# Binding a greasy surface edged with charge

How does a small protein hold on to a surface that is mostly oily but studded with charge? The target, a bacterial DUF2267 domain-containing protein, poses that problem. Its site is built largely from leucine, valine, isoleucine and phenylalanine, with lysines and an aspartate among them. A binder must bury enough greasy surface to stick, yet match the charges it meets. Everything below, structures and outcomes alike, is a structure prediction model's expectation, not a measurement, and real binding may differ.

Target sequence: MDELVKLVVQKTGIPEPAARQAVEVVLGFLKEKLPAPIADQIDAVVSGSGKLDDVTKGLKNFLKNS

Starting binder sequence: MEKVKIKKVSKEYDENGLVKTLTIETDKGLVITLERPTFKDVITAMVRMVVDANADEFDFEPKQIIRVAELVLIGLENDKAAANN

Predicted complex (target, then binder):
């Protein structure tokens, strides 16, 4: 979380309090609206420790069935 | 409550089927162009959309969920390709 917020500040120049709030909005949306395999892995993917094959397969399946 | 939504997504693919250029336009007039976006680049772009719109949330209609899922997949596939190198 903190690492992602720092990256966002670096890339955008948005002040940290606003960047942190907006990151929470974005991640909250992803966790609530995307299929459970993706939602459960969001924090792990953000930190770079997620199982990318499982998450990408879940997203592809979701998009195909949409 | 202020919402933002993605109005248009344009993609250019490389020879391996990975997204080389990603262009996103919001309903608030923001246009973002990314070259070989990572997952964190996609998240950063979504943050820019929220801040630009002064939004509290994304629009929840089904089309928006699908577009967001496509963006996340693009970033994750580029990350996966880089990790396999």
């Amino acid at each position: 979380m903190d690492e992602l917020v720092k990256l966002v500040v670096q890339k955008t120049g948005i002040p940290e309090p606003a960047a942190r709030q907006a990151v929470e909005v974005v991640l909250g949306f992803l966790k609530e609206k995307l299929p459970a395999p993706i939602a459960d892995q969001i924090d792990a993917v953000v930190s770079g420790s997620g199982k990318l094959d499982d998450v990408t397969k879940g997203l592809k399946n979701f998009l195909k069935n949409s | 409550m202020e919402k933002v939504k993605i109005k248009k997504v344009s993609k250019e693919y490389d020879e391996n089927g990975l997204v080389k250029t990603l262009t996103i336009e919001t309903d608030k007039g923001l246009v973002i162009t990314l070259e070989r976006p990572t997952f964190k680049d996609v998240i950063t772009a979504m943050v820019r959309m929220v801040v630009d719109a002064n939004a509290d949330e994304f629009d929840f209609e089904p089309k928006q969920i699908i577009r967001v899922a496509e963006l996340v997949l693009i970033g994750l596939e580029n990350d996966k390709a880089a990790a396999n190198n």

The binder, an 85-residue minibinder, uses two helices and the loop between them. On the first helix, Phe39, Ile43, Met46, Val47 and Val50 meet greasy target residues, while Asp41 pairs with the target's Lys11. The loop offers Phe58 and Phe60. On the second helix, Ile65, Val68, Ala69, Val72, Leu73 and Leu76 lie against the target, with Glu77 and Lys80 adding charge. Each round changes the parent sequence, the best design so far, and a change is kept only if it is predicted to improve on it.

## Round 1: E77H

Binder Glu77, on the second helix, forms a salt bridge with target Lys60. We would like to know, if possible, whether the E77H variant should be considered a downgrade from the parent sequence.

Yes, a large predicted downgrade, so Glu77 stays. The model no longer settles on a confident placement for the binder, leaving no new contacts to read. A likely reason is the loss of a negative charge facing a lysine, since histidine cannot supply one.

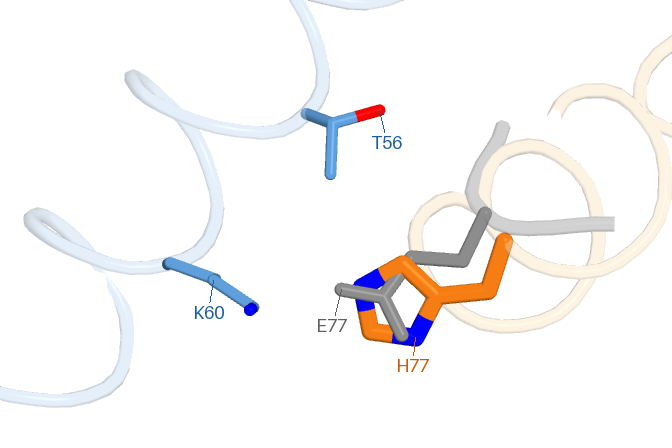
Close-up of E77H, with the old side chain gray, the new one orange, and target residues Thr56 and Lys60 blue. Dashes in these pictures mark polar contacts in a single prediction; a bond that most other predictions lack is treated as absent in the text.

## Round 2: I65V + I66L

Two neighbors on the second helix change together. Ile65 lies against target Lys33 and Phe62, and Ile66 against Ser66. Would I65V + I66L disrupt binding to the target?

No, predicted binding looks undisturbed, and the parent sequence stands. Val65 keeps both of its partners, while Leu66 keeps Ser66 and adds Phe62. Both swaps exchange one greasy side chain for another of similar size, which probably explains the small effect.

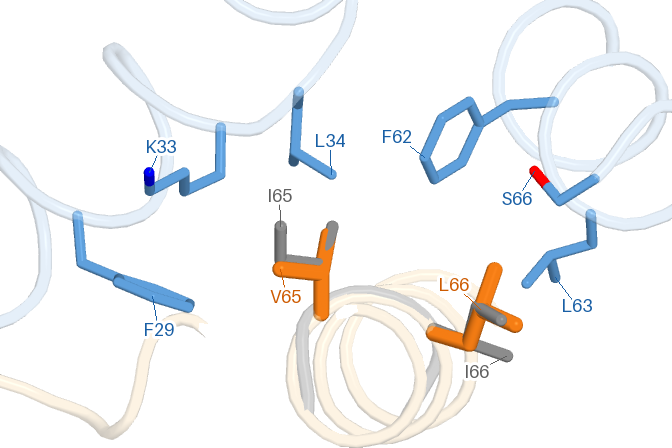
Close-up of I65V + I66L, with target residues Phe29, Lys33, Leu34, Phe62, Leu63 and Ser66.

## Round 3: V68F

Val68, on the second helix, rests against target Phe29. Evaluate the effect of V68F on the predicted affinity of the binder for the target.

Predicted affinity decreases, and Val68 is retained. Phe68 still meets Phe29, but contacts elsewhere rearrange: binder Asp41 loses its salt bridge with Lys11, and Val50 loses Ala22. The larger ring may be too bulky for this spot, nudging the rest of the interface out of place.

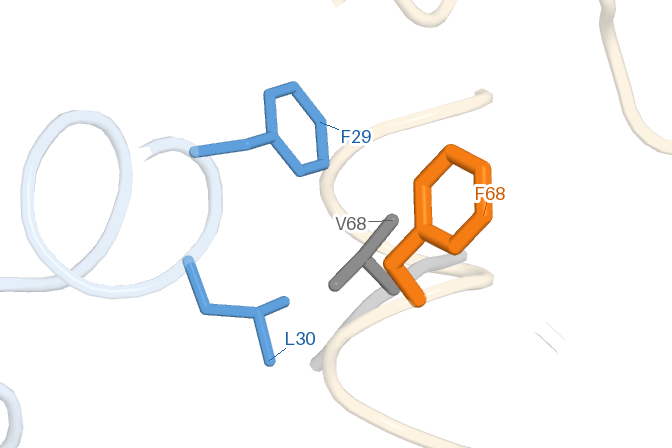
Close-up of V68F, with target residues Phe29 and Leu30.

## Round 4: I65A + V68E

Ile65 touches target Lys33 and Phe62, and Val68 touches Phe29. One swap trims a side chain; the other introduces a negative charge. Should I65A + V68E be considered a downgrade from the parent sequence?

Yes, and a large one by prediction, so neither swap is kept. The model finds no binding arrangement it trusts. Losing greasy surface at one position while placing charge near a phenylalanine at the other plausibly hurts, but the pair cannot show which swap matters more.

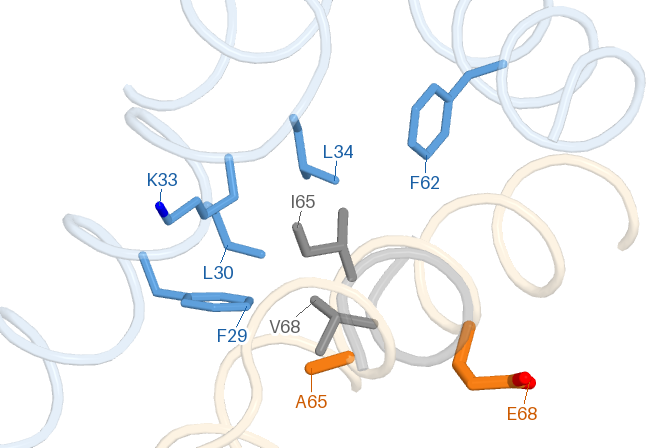
Close-up of I65A + V68E, the variant laid onto the earlier design's pose, with target residues Phe29, Leu30, Lys33, Leu34 and Phe62.

## Round 5: F39I + V68F

Phe39, on the first helix, lies against target Val45 and Val46; Val68 again faces Phe29. Would F39I + V68F disrupt binding to the target?

Yes, binding is predicted to weaken, and the parent sequence is unchanged. Ile39 keeps Val45 but loses Val46, while Phe68 holds on to Phe29. Val50 loses both Ala22 and Val25. V68F was also unfavorable alone, so this round does not reveal what F39I does by itself; it shows only that the smaller side chain at 39 fails to rescue the larger one at 68.

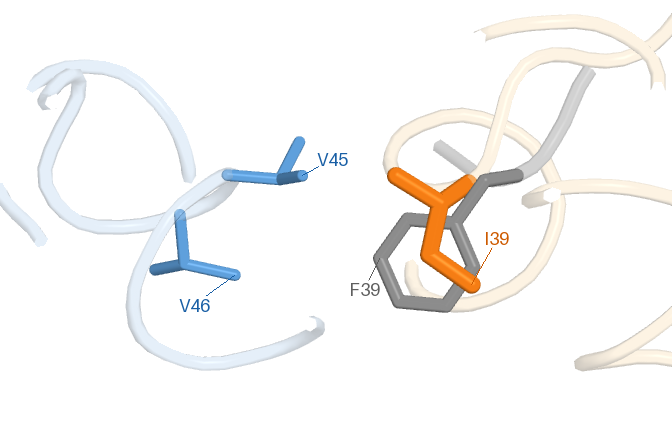
Close-up of F39I, with target residues Val45 and Val46.

## Round 6: I65F + V68I

Here Ile65, beside target Lys33 and Phe62, becomes aromatic, and Val68, beside Phe29, grows slightly. Evaluate the effect of I65F + V68I on predicted affinity.

Affinity is predicted to decrease, so both original residues remain. Phe65 actually gains a neighbor, Leu34, and Ile68 keeps Phe29, but Val50 loses Ala22 on the far helix. Added bulk may disturb the fit, though neither swap can be singled out. More local contact does not guarantee a better design.

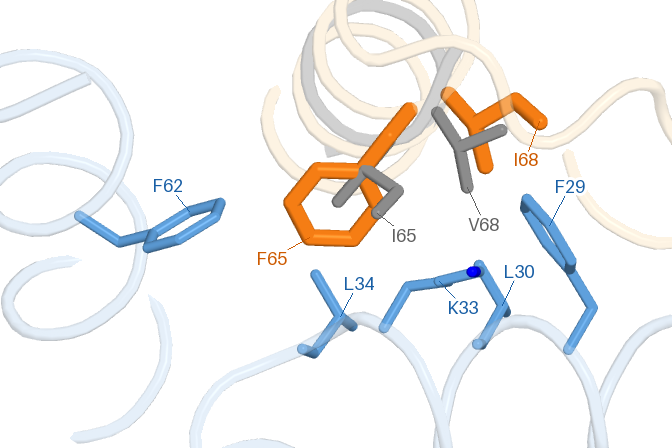
Close-up of I65F + V68I, with target residues Phe29, Leu30, Lys33, Leu34 and Phe62.

## Round 7: M46I + D59L

Met46, on the first helix, sits against target Val26, and loop residue Asp59 makes only slight contact with Phe29. Is the M46I + D59L variant a downgrade from the parent sequence?

Yes, a predicted downgrade, and neither swap is carried forward. Ile46 still meets Val26, while Leu59 finds no lasting partner. Elsewhere, Asp41 loses its salt bridge with Lys11 and Ile43 loses Val26. These contact changes do not say which swap is responsible.

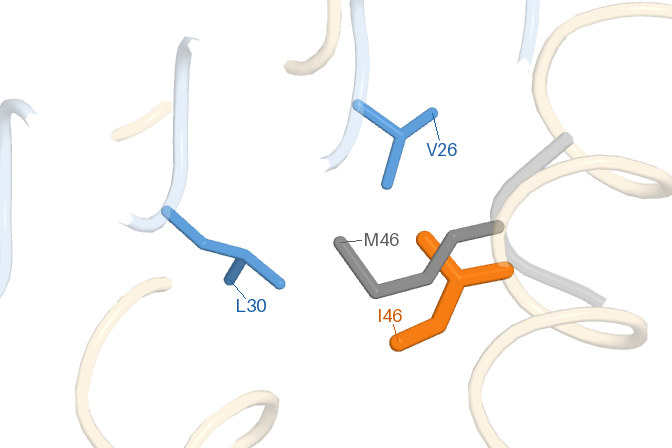
Close-up of M46I, with target residues Val26 and Leu30.

## Round 8: I65M + E77R

Ile65 touches target Lys33 and Phe62; Glu77 pairs with Lys60. Would I65M + E77R disrupt binding to the target?

Yes, severe disruption is predicted, and the parent sequence stays in place. No confident arrangement remains to inspect. Arginine would put a positive charge where a negative one had met a lysine, so repulsion is a reasonable suspicion, although the methionine swap may contribute.

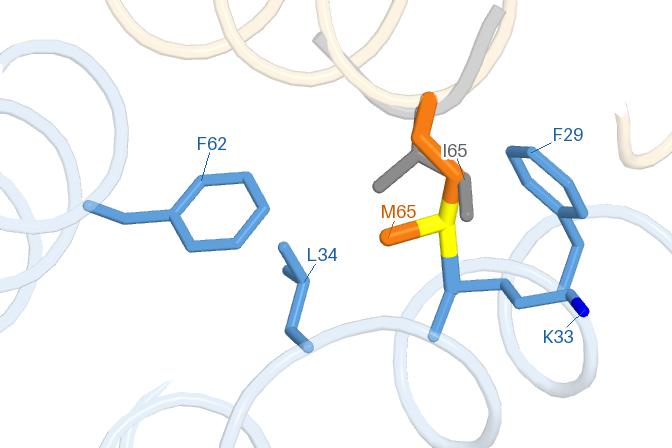
Close-up of I65M, with target residues Phe29, Lys33, Leu34 and Phe62.

## Round 9: A69S + K80T

Ala69 lies against target Phe62. Lys80, near the end of the second helix, touches Leu52 and Asp53 and forms a salt bridge with Asp53. Evaluate the effect of A69S + K80T on predicted affinity.

No discernible effect is predicted, so the parent sequence stands. Ser69 keeps Phe62 and adds Leu63. Thr80 loses the salt bridge and only grazes Leu52, Asp53 and Thr56. Serine is nearly as small as alanine, which may help it fit, and the charge pair at 80 seems dispensable in this combination.

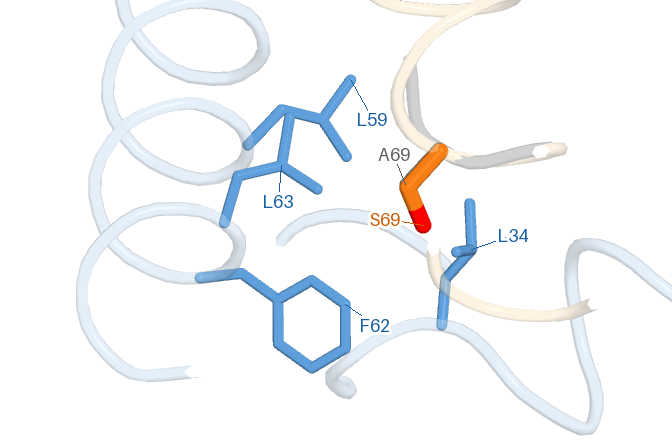
Close-up of A69S, with target residues Leu34, Leu59, Phe62 and Leu63.

## Round 10: A69R

The same Ala69, beside target Phe62, now becomes a long, charged residue. Should A69R be considered a downgrade from the parent sequence?

Yes, a downgrade by prediction, and Ala69 remains. Arg69 gathers contacts with Leu34, Phe62 and Leu63, and its side chain hydrogen-bonds to the backbone of Lys33. Yet Phe39 loses Val46, Ile65 loses Phe62, and Ile66 loses Ser66. The arginine's size probably costs its neighbors more than its own contacts return.

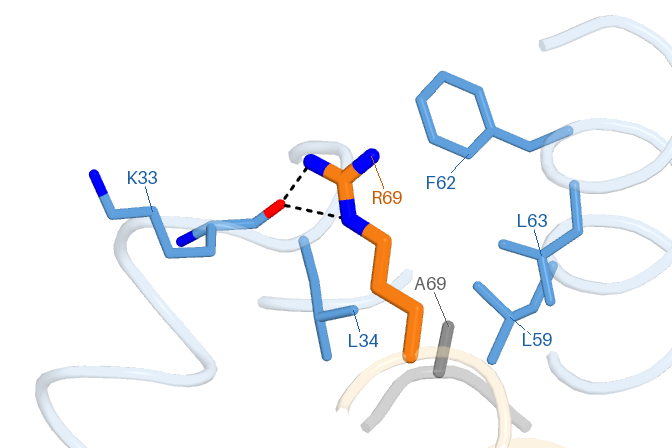
Close-up of A69R, with target residues Lys33, Leu34, Leu59, Phe62 and Leu63.

## Round 11: E57A + I65L

Loop residue Glu57 makes slight contact with target Val25, while Ile65 touches Lys33 and Phe62. Would E57A + I65L disrupt binding to the target?

Yes, weaker binding is predicted, and both swaps are dropped. Yet Ala57 still brushes Val25, and Leu65 retains both partners. The listed contacts do not explain the decline, and the two effects cannot be separated.

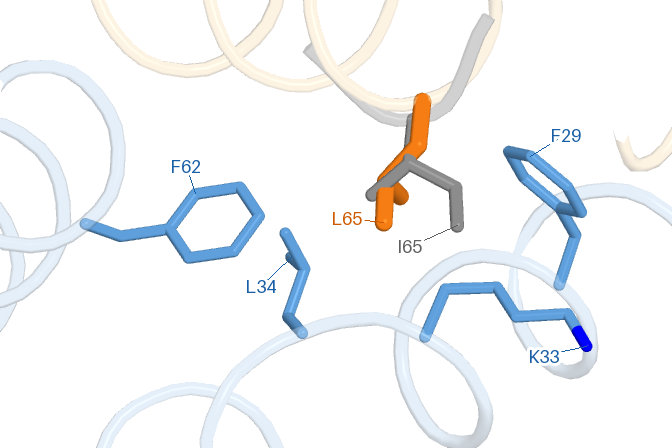
Close-up of I65L, with target residues Phe29, Lys33, Leu34 and Phe62.

## Round 12: F60M + L76M

Loop residue Phe60 lies against target Phe29 and Lys33; Leu76, on the second helix, meets Val55. Evaluate the effect of F60M + L76M on predicted affinity.

Predicted affinity falls sharply, so both residues are restored. The model offers no confident placement. Methionine is greasy but more flexible than either original residue, which might loosen the packing; the pair leaves the responsible position unknown.

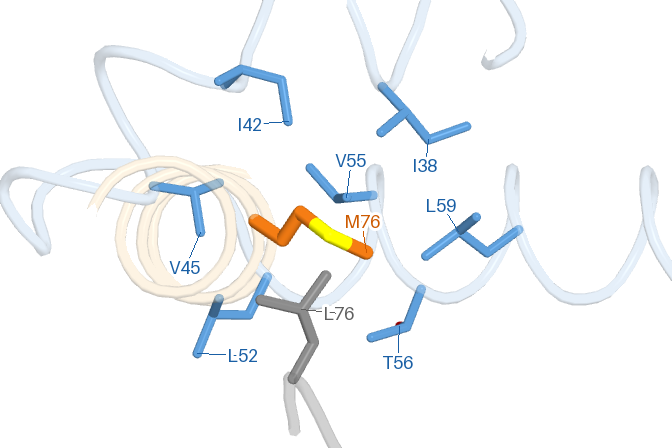
Close-up of L76M, the variant laid onto the earlier design's pose, with target residues Ile38, Ile42, Val45, Leu52, Val55, Thr56 and Leu59.

## Round 13: K40R + K80E

Lys40, on the first helix, touches target Leu4 and Leu7. Lys80 contacts Leu52 and forms a salt bridge with Asp53. Is K40R + K80E a downgrade from the parent sequence?

No, essentially a lateral move by prediction, and the parent sequence is kept. Arg40 keeps Leu7, and its side chain hydrogen-bonds to the backbone of Val46. Glu80 sits near the like-charged Asp53, but hydrogen bonds to that residue's backbone and to Thr56 may compensate.

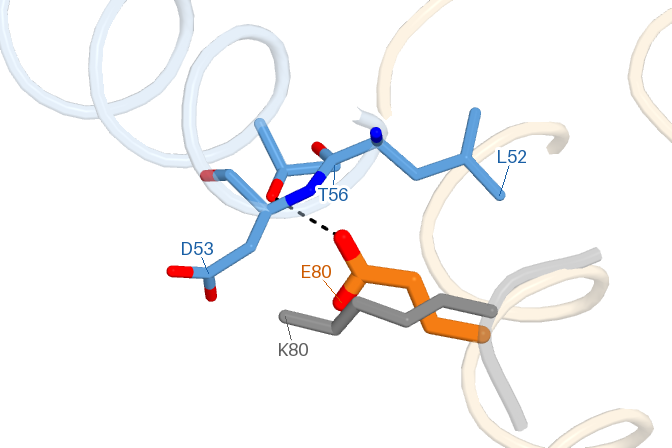
Close-up of K80E, with target residues Leu52, Asp53 and Thr56.

## Round 14: E77F

Glu77, salt-bridged to target Lys60, is exchanged for a large aromatic residue. Would E77F disrupt binding to the target?

Yes, binding is predicted to suffer, and Glu77 stays. Phe77 merely grazes Thr56, the binder shifts on the surface, and Val50 loses Ala22 and Val25. As with histidine, the replacement lacks the negative charge that answers Lys60, a likely part of the cost.

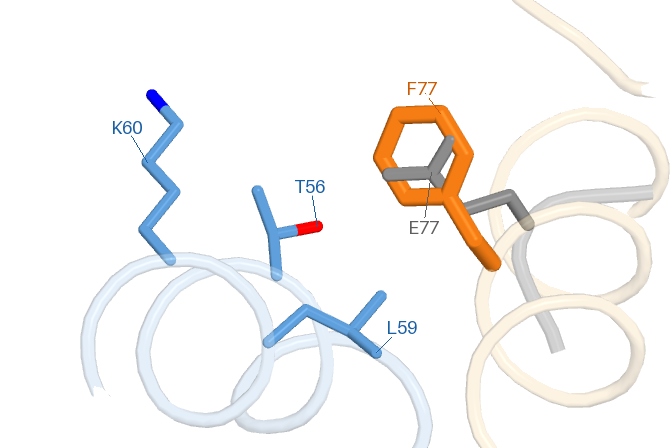
Close-up of E77F, with target residues Thr56, Leu59 and Lys60.

## Round 15: F58L + F60D

Two loop aromatics change at once. Phe58 lies against target Val26 and Phe29, and Phe60 against Phe29 and Lys33. Evaluate the effect of F58L + F60D on predicted affinity.

Predicted affinity increases, and both swaps enter the parent sequence. Leu58 keeps Val26 and Phe29. Asp60 gives up Phe29 but stays against Lys33 and forms a salt bridge with it. That opposite-charge pairing is a plausible source of the gain, although the two swaps were not tested apart.

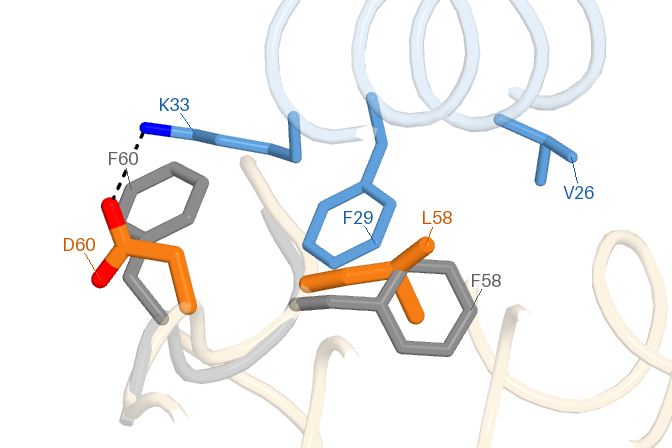
Close-up of F58L + F60D, with target residues Val26, Phe29 and Lys33.

## Round 16: V50L

With Leu58 and Asp60 now in place, Val50 on the first helix touches target Ala22 and Val25. We would like to know whether V50L should be considered a downgrade from this parent sequence.

No, a predicted upgrade, and Leu50 is kept. It holds the same two partners, while Phe39 gains Leu30, Lys40 gains Leu4, and Asp60 gains Phe29. Leucine's slightly larger greasy side chain may fill this spot better than valine.

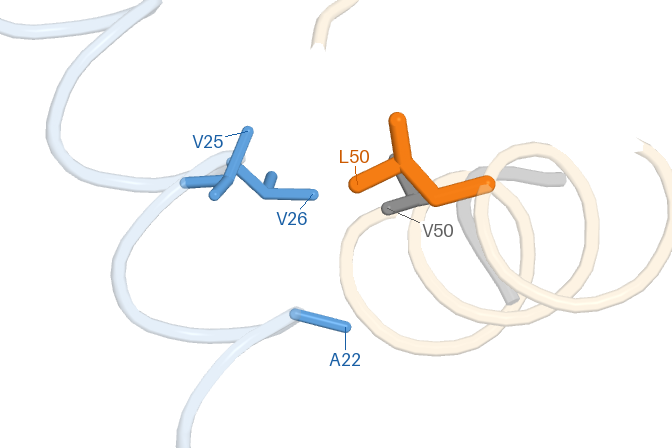
Close-up of V50L, with target residues Ala22, Val25 and Val26.

## The design that emerges

The overall best combines F58L + F60D with V50L. It is predicted to be far better than the starting design, with a confidently modelled interface.

Final binder sequence: MEKVKIKKVSKEYDENGLVKTLTIETDKGLVITLERPTFKDVITAMVRMLVDANADELDDEPKQIIRVAELVLIGLENDKAAANN

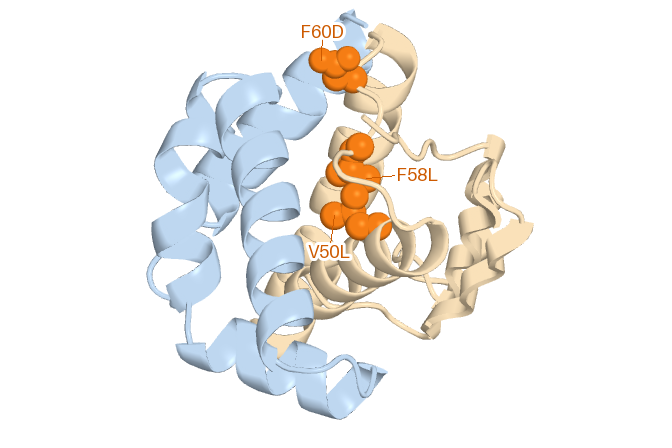
The whole final complex, target pale blue and binder pale orange, with side chains that differ from the start shown as orange spheres.

## What this target wants from a binder

The predictions favor a greasy core with charges placed opposite their partners. On the first helix, Leu50 suits the patch around target Ala22 and Val25, while Phe39, Ile43, Met46 and Val47 provide further greasy contact. On the second, Val68 is best left modest in size: phenylalanine was unfavorable there alone. Position 69 favors a small residue; arginine was costly, whereas serine was tolerated alongside another swap. Position 65 accepted valine in one pair, but pairs bringing alanine, phenylalanine, methionine or leucine all did worse, without proving that 65 was to blame.

Charge matters most clearly at 77, where glutamate faces Lys60 and neither histidine nor phenylalanine could replace it. Asp60 appears to answer Lys33 in a similar way, though its benefit arrived together with Leu58. Position 80 looks more forgiving, since threonine and glutamate were each tolerated in pairs. The predictions advise against removing the negative charge at 77, adding bulk at 68 or 69, and judging a swap by its own contacts alone, because a crowded residue can coincide with losses across the interface.